Engineer: The target is the permease-like cell division protein FtsX from Dactylosporangium matsuzakiense.

Target sequence: MLVRHSAQSASRARACTPVQARAFLWPDATPSQTEHLHAAIAASPEISDYGFESREEAFERFKHQFADAPELVAAARVDDLPSNFWFDLPCAADFPAVQARLKPLASDVTCPCVPDPQADRSVQPADSPSTSQSPRR

Starting minibinder: MSEKINKLIKEIIKAAKENDFFGFRDALTSLVKELKKEDDYQYKFAQLKVLKRLIKKINPDFIKEFDKIAKKLQ

The predicted pose of the binder on its target:
């Protein structure tokens, strides 16, 4: 938290977009694995704030997200839902570096800030003759 | 966004129940693309694990294709 003061007065001239991201633990993560991820998040200078979501809280959120797919919800078990840490990045551009640092300690590290928008083939014309649509290997 | 993902999940389940391989493949492919685009789904791997468990019960013949497509999320 060493630049809170200067970030408010001077560095706002940088085009920084804030975002909240998450790091997920494996469903069977041990307390040691959880603490290793916690420590890495706490030590990350790019992260301004973070918190922990329990497995039970994650399961409730899963049920809310998929309330209109009840067969999926019925197949879910609380132990399938990982606990996780949410964390705030004042600059979304820092996400790739933070993701790389956290990924060895987490099941997944996600952010709404790094979708792959230009890889989407939605702009491909329907008549585009793909010479190989089959992924032959 | 999340509405699209829920719709795709329902399509995947329906296709598995109806033994509609191409419908299953297309809907699951679309789901993985949406999960990549909308990295705000905090449980995308848990979601695929739960979905795979459901599909394994409904139509185990589709699991090989499920695994092939789901690996693209990584």
């Amino acid at each position: 938290m060493l630049v809170r003061h200067s970030a408010q007065s001077a560095s706002r001239a940088r085009a920084c977009t804030p975002v909240q991201a998450r790091a997920f633990l494996w469903p069977d993560a041990t307390p040691s694995q959880t603490e290793h991820l916690h420590a890495a998040i706490a030590a990350s200078p790019e992260i301004s704030d973070y918190g922990f979501e329990s497995r039970e809280e994650a399961f409730e959120r899963f049920k809310h997200q998929f309330a209109d797919a009840p067969e999926l919800v019925a197949a879910a078990r609380v132990d399938d839902l990982p606990s996780n840490f949410w964390f705030d990045l004042p600059c979304a551009a820092d996400f790739p570096a933070v993701q790389a640092r956290l990924k060895p300690l987490a099941s997944d590290v996600t952010c709404p800030c790094v979708p792959d928008p230009q890889a989407d083939r939605s702009v491909q014309p329907a008549d585009s003759p793909s010479t190989s649509q089959s992924p032959r290997r | 966004m999340s509405e699209k993902i829920n719709k795709l999940i329902k399509e995947i389940i329906k296709a598995a129940k109806e033994n509609d391989f191409f419908g299953f493949r297309d809907a699951l492919t679309s789901l993985v693309k949406e999960l990549k685009k909308e990295d705000d789904y905090q449980y995308k791997f848990a979601q695929l694990k739960v979905l795979k468990r459901l599909i394994k019960k409904i139509n185990p013949d589709f699991i090989k294709e499920f695994d092939k497509i789901a690996k693209k999320l990584q």

Where do they meet?

Analyst: Mainly on a helical patch of the target, where hydrophobic F62, F66 and L72 lie near acidic E71 and D80. The binder covers it with helices 1 and 3. All structures and outcomes here are predicted by computation, not measured.

Engineer: Each step modifies the incumbent, the best design so far, and its replacements carry forward only if it ranks higher. What do A46Y and Q47E do in helix 3?

Analyst: The design ranks far lower. Alanine only grazes the target, whereas tyrosine presses against its F24, F62 and D80 through P82. Glutamate keeps glutamine's contact with target F66. Crowding, or charge beside an aromatic ring, may be responsible.

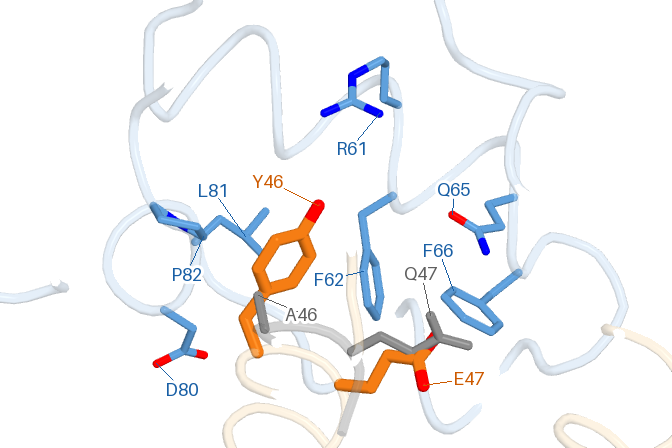
A46Y and Q47E near target F62, F66 and L81, with old side chains gray, new ones orange and target residues blue. These views use one predicted model apiece and draw its polar contacts as dashes; the text counts only contacts that most of the models share.

Engineer: And K37Y in helix 2, with Y41W in helix 3?

Analyst: They rank about level with the incumbent. The pose shifts, and tryptophan reaches target T110 where tyrosine has no steady partner. Position 37 remains in marginal contact.

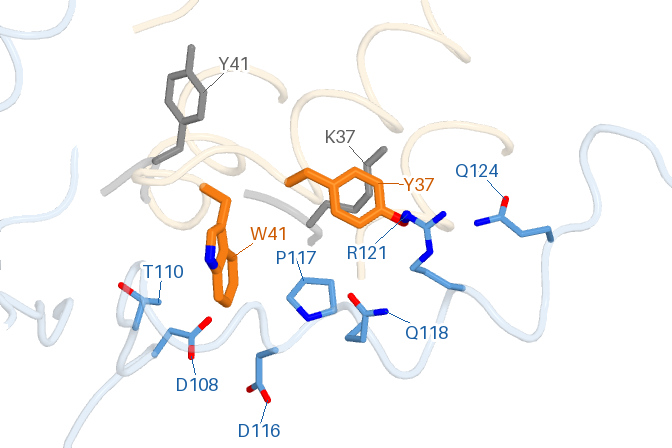
Y41W and K37Y with target T110, R121 and Q124.

Engineer: What about I9V in helix 1 and L51K in helix 3?

Analyst: This step ranks lower. Valine loosens isoleucine's packing against target F66 and L72, while lysine takes leucine's place against that same L72. Either could compromise the hydrophobic patch, despite new contacts elsewhere.

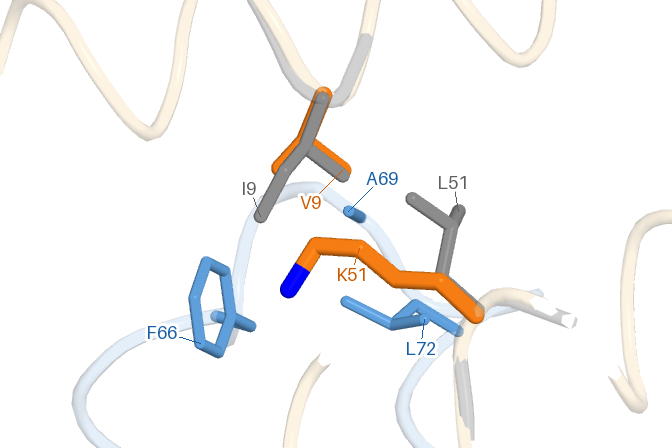
I9V and L51K by target F66, A69 and L72, with the old binder overlaid on the new pose.

Engineer: Suppose helix 3 takes Q42N and Q47S?

Analyst: That ranks higher and becomes the incumbent. The binder shifts, and position 42 leaves target R22 and F24 to lie against F62, hydrogen-bonding to Q65 and the A58 backbone. Serine retains the contact with target F66. Shorter side chains may let the helix settle better, though neither replacement is isolated.

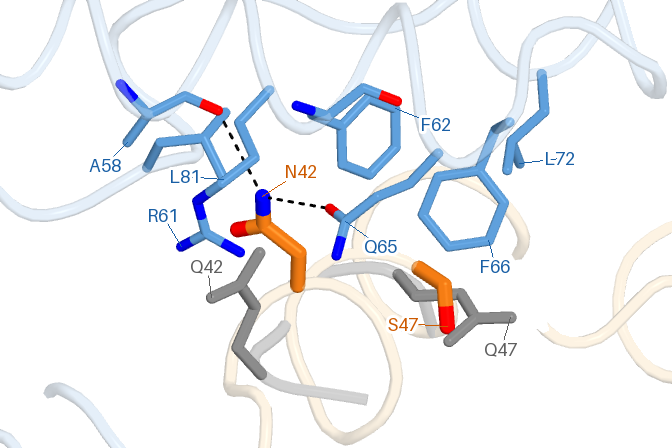
Q42N and Q47S by target A58, F62, Q65 and F66, with the old binder overlaid on the new pose.

Engineer: How do K10H and I13H fare in helix 1?

Analyst: The ranking hardly moves. Position 10 trades a hydrogen bond to the target's D68 backbone for one to E71, which position 13 still touches. Binder K17 loses its salt bridge there, so the changes may cancel.

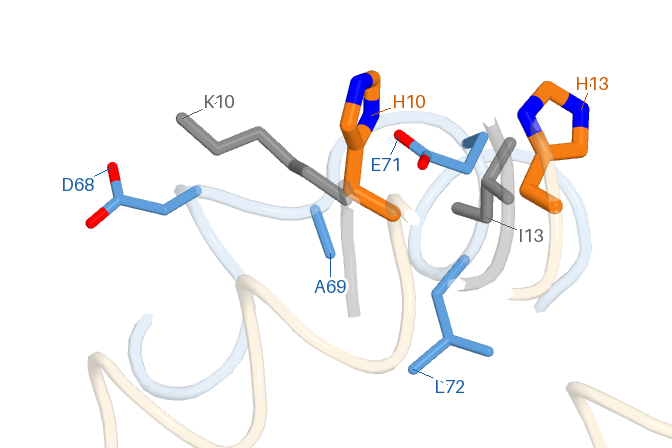
K10H and I13H beside target D68, A69 and E71.

Engineer: And the loop replacements D39S and Q74N?

Analyst: The rank is essentially unchanged. Serine loosens aspartate's contact with target P112, and the previously free final residue just brushes target Q118. Both contacts seem peripheral.

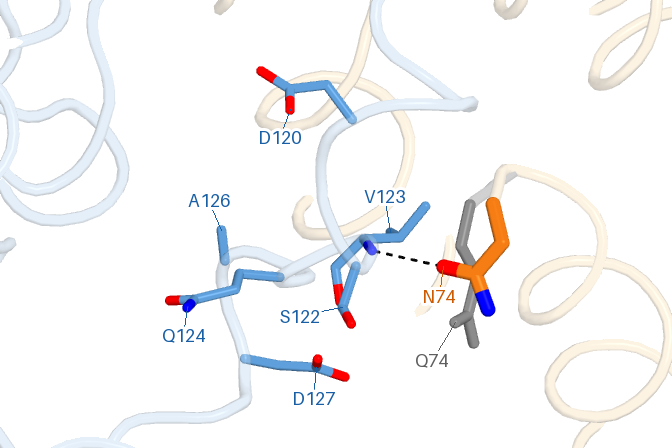
Q74N with target D120, S122 and Q124.

Engineer: What about I5V and N6F in helix 1?

Analyst: They rank about the same. Position 5 still skims target F66. Phenylalanine gives up asparagine's hydrogen bonds to the target backbone at Q65 and A69, but rests against Q65, F66 and D68, which may compensate.

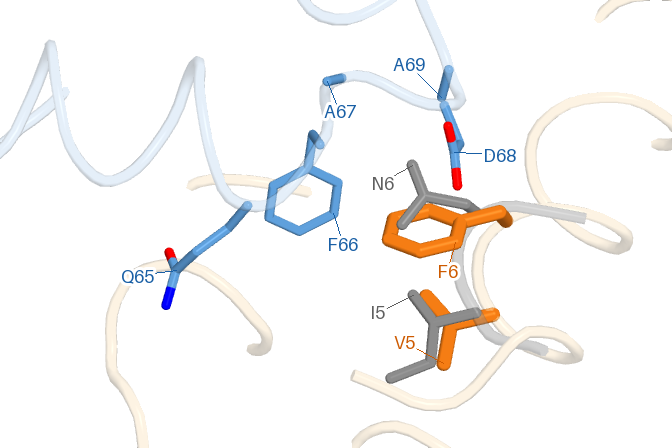
N6F and I5V near target Q65, F66 and D68.

Engineer: What happens with D39N in the loop and Y43I in helix 3?

Analyst: The result is a near tie. Asparagine keeps the contact with target P112, and isoleucine covers target Q65 and F66 as tyrosine does. The ring appears dispensable in this pose.

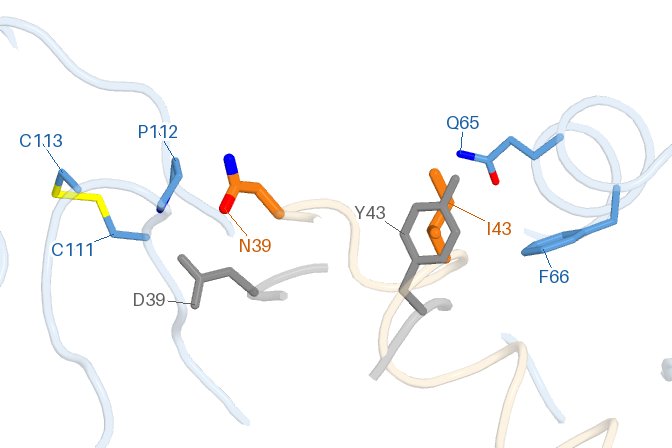
Y43I and D39N with target Q65, F66 and P112.

Engineer: And V50S with L51M, further along helix 3?

Analyst: Neither higher nor lower, roughly. Valine nestles among target F62, L72, A75, A76 and D80. Serine covers less but hydrogen-bonds to the target backbone at L72 and A76, perhaps offsetting that. Methionine, like leucine, meets target L72.

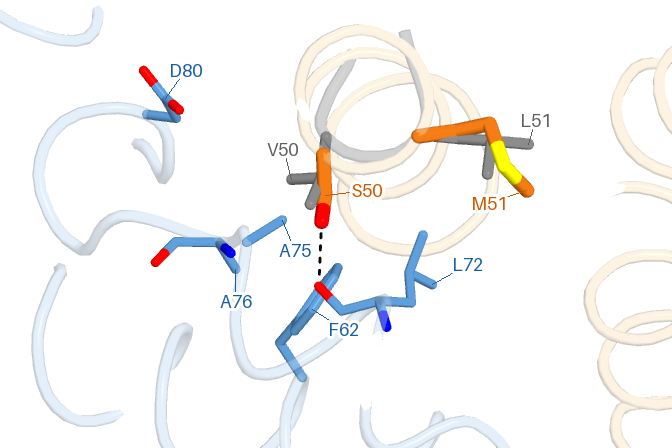
V50S and L51M among target F62, L72 and A76.

Engineer: How about Y43I paired with A46I?

Analyst: The pair ranks higher, giving a new incumbent. Position 43 keeps its partners, while position 46 extends from target F62 to L81 as well. Since Y43I is neutral alongside D39N, the likelier source is I46 filling hydrophobic space that alanine leaves open.

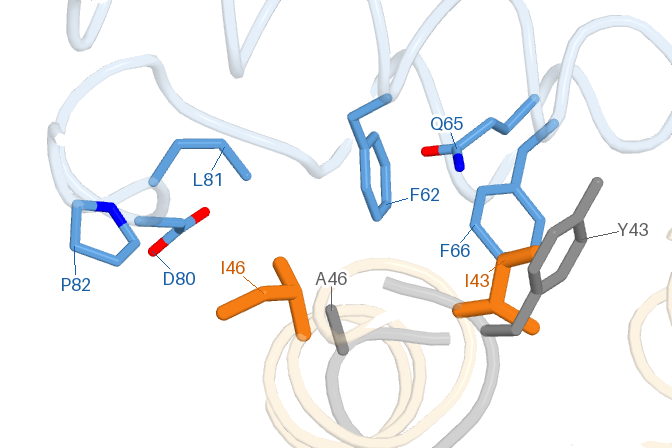
A46I and Y43I against target F62, Q65, F66 and L81.

Engineer: What do Y41G and N42Q do at the start of helix 3?

Analyst: They rank lower. Binder Y41 now lies against target F24 and P82, and glycine forfeits that packing while also being a poor helix former. Glutamine keeps asparagine's hydrogen bonds and adds one to target R61, though its extra length may carry a cost too.

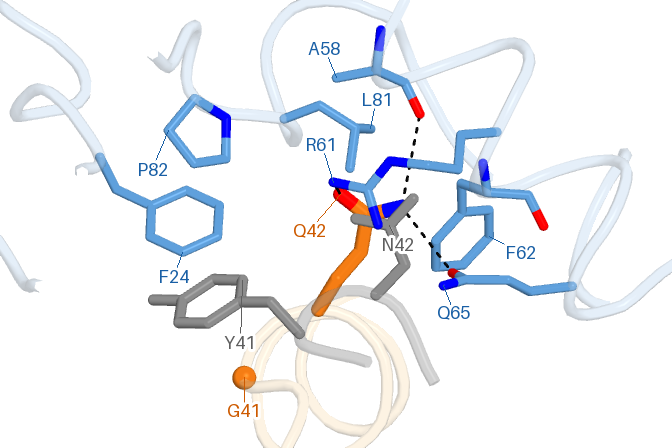
N42Q and Y41G near target F24, R61, Q65 and P82.

Engineer: And K49Y with V50H in that helix?

Analyst: This design ranks far lower. Tyrosine cannot keep lysine's salt bridge to target D80, histidine loses valine's contacts with target L72 and A75, and the pose moves. Lost charge pairing and a bulky polar ring in a snug space are both plausible causes.

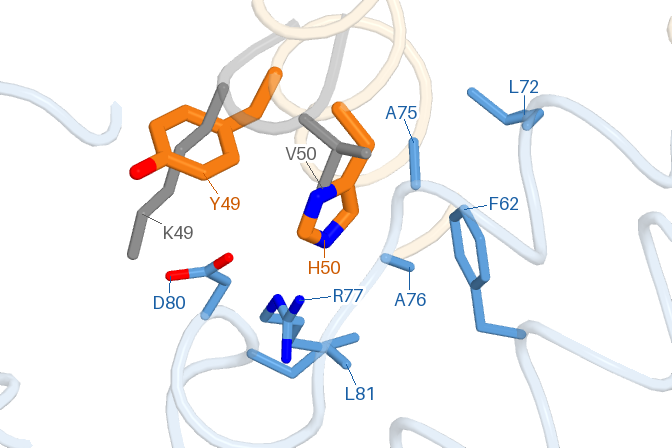
V50H and K49Y among target L72, A75 and D80.

Engineer: What about K37N and N42V?

Analyst: The ranking holds about steady. Position 37 stays clear of the target. Valine keeps the contact with target F62 without asparagine's hydrogen bonds, which suggests those bonds are not essential.

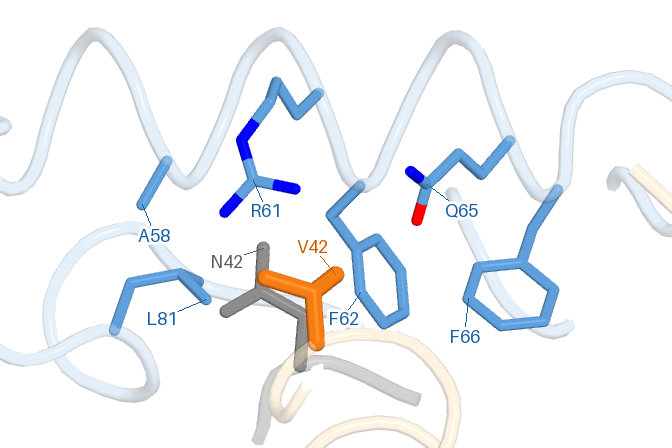
N42V beside target A58, F62 and Q65.

Engineer: And N6V in helix 1, with K36I in helix 2?

Analyst: They rank alongside the incumbent. Valine retains target D68 but lets go of A69, apparently at little cost. Position 36 has no lasting contact either way.

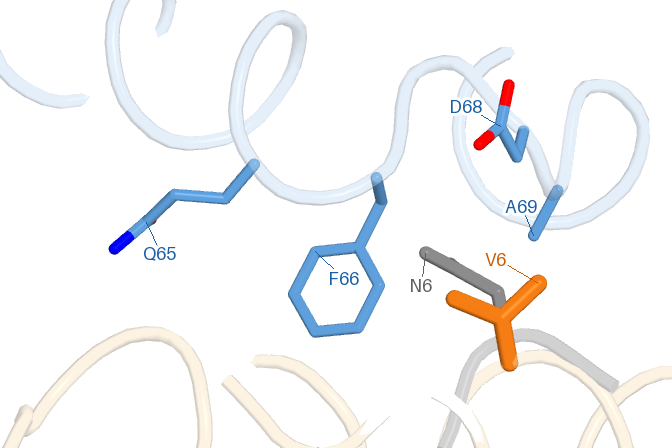
N6V near target F66, D68 and A69.

Engineer: How do I43M and I46V compare?

Analyst: They rank lower. Methionine still meets target Q65 and F66, and valine still meets target F62 and L81, adding D80. The contacts do not explain the drop, although valine may fill the space less fully.

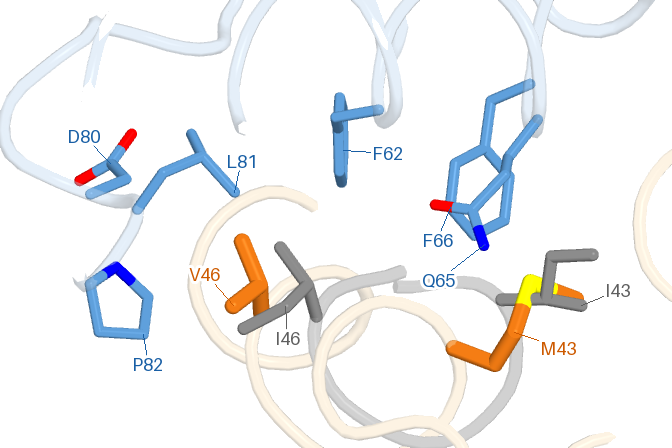
I46V and I43M with target F62, F66 and L81.

Engineer: What follows from N6E and V50F?

Analyst: A lower rank. Glutamate gains backbone hydrogen bonds but puts negative charge near target D68. Phenylalanine reaches target L81 while losing L72, and binder L54 comes away from target A75. Repulsion, excess bulk or both could account for it.

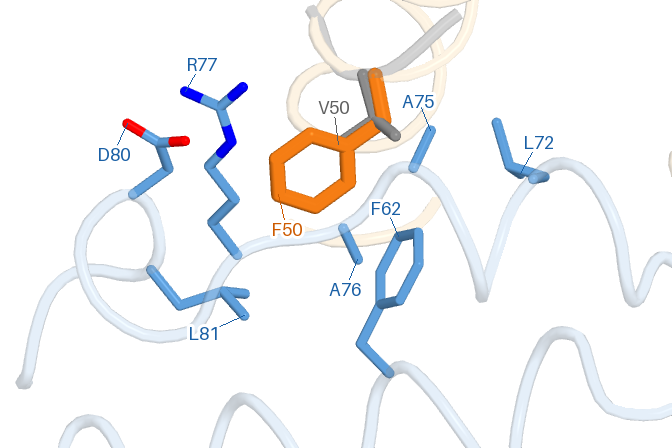
V50F among target F62, L72, A75 and L81.

Engineer: And I5F with Y41F?

Analyst: That step ranks lower. Position 5 still only grazes target F66, and position 41 keeps target F24 and P82 without its hydroxyl. Binder M1 yields its contact with target F66 while binder N6 gains one, but no clear cause emerges.

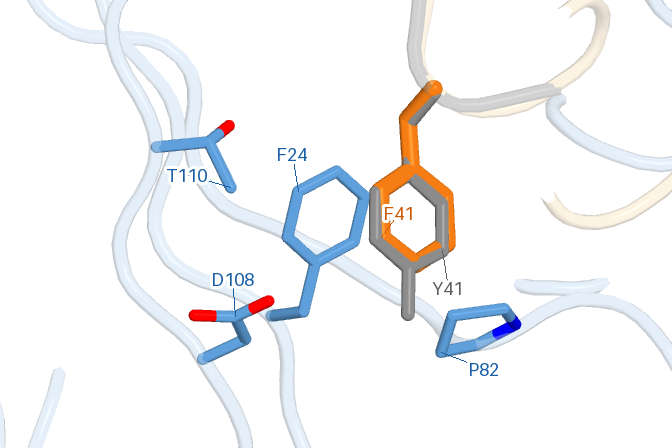
Y41F near target F24, P82, D108 and T110.

Engineer: What about N42I and Q74M?

Analyst: The design ranks lower. Position 74 stays off the interface. Isoleucine exchanges asparagine's hydrogen bonds for broader packing on target F24, A58, F62 and L81, and binder D40 loses its bond to target Q65. Since valine is tolerated here, the extra bulk may be disturbing its neighbors.

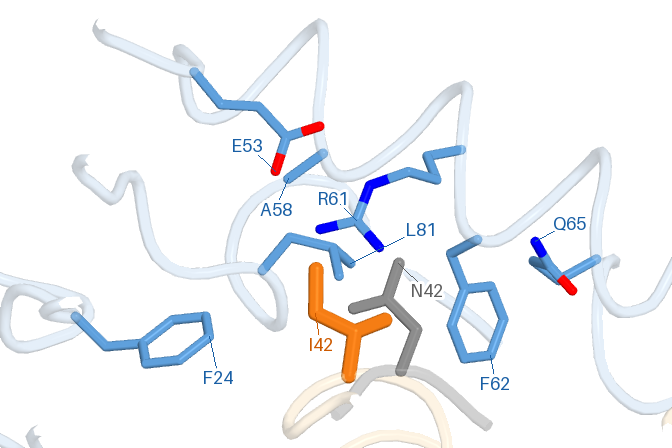
N42I among target F24, A58, F62 and L81.

Engineer: And N42E with L73E in helix 4?

Analyst: Together they rank lower. Position 42 gains a salt bridge to target R61, but approaches acidic E53 and abandons A58, F62 and Q65. That may be a poor trade. Position 73 has no steady target contact before or after, though losing leucine could affect the binder's fold.

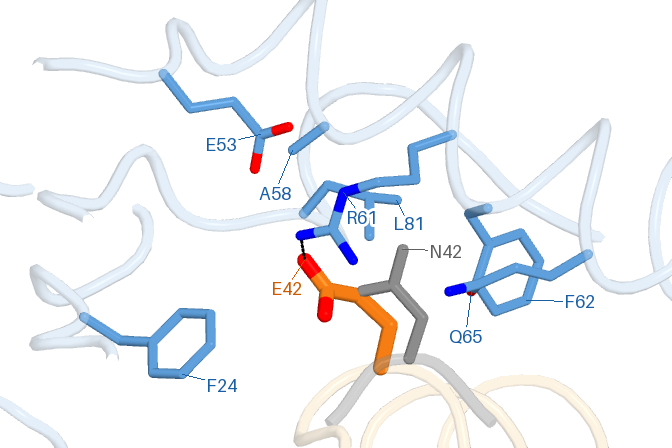
N42E near target E53, R61 and L81.

Engineer: Which design is best overall?

Analyst: The incumbent carrying Q42N, Y43I, A46I and Q47S. It ranks far higher than the start, and its interface is predicted with confidence.

Final sequence: MSEKINKLIKEIIKAAKENDFFGFRDALTSLVKELKKEDDYNIKFISLKVLKRLIKKINPDFIKEFDKIAKKLQ

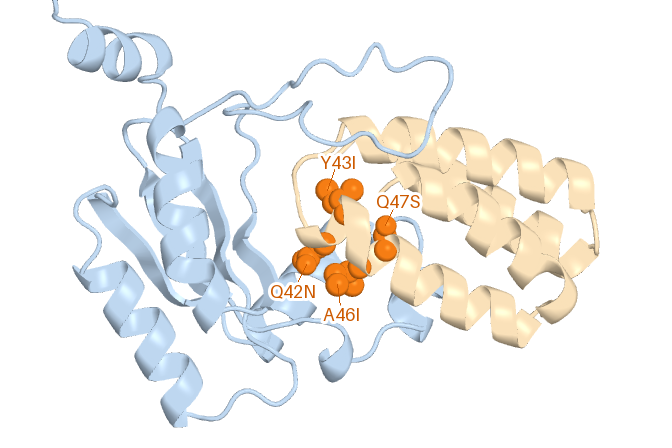
The final complex, with the target pale blue, the binder pale orange and side chains that differ from the start as orange spheres.

Engineer: So what does this target want from a binder?

Analyst: The predictions favor closely fitted side chains along helix 3. Isoleucine suits position 46, against target F62 and L81, and also serves at 43. Position 42 favors something compact, asparagine or valine, accompanied by serine at 47. Position 50 favors small residues too, valine or serine. Around that core, the predictions support keeping binder I9 and L51 on target L72, binder Y41 on target F24 and P82, and binder K49 paired with target D80.

They disfavor rings at 46 and 50, longer side chains at 42, and charges at 47 and 51 facing the hydrophobic patch. Because the replacements come in pairs, these individual preferences remain inferences, but fit appears to matter more than simply touching more of the target.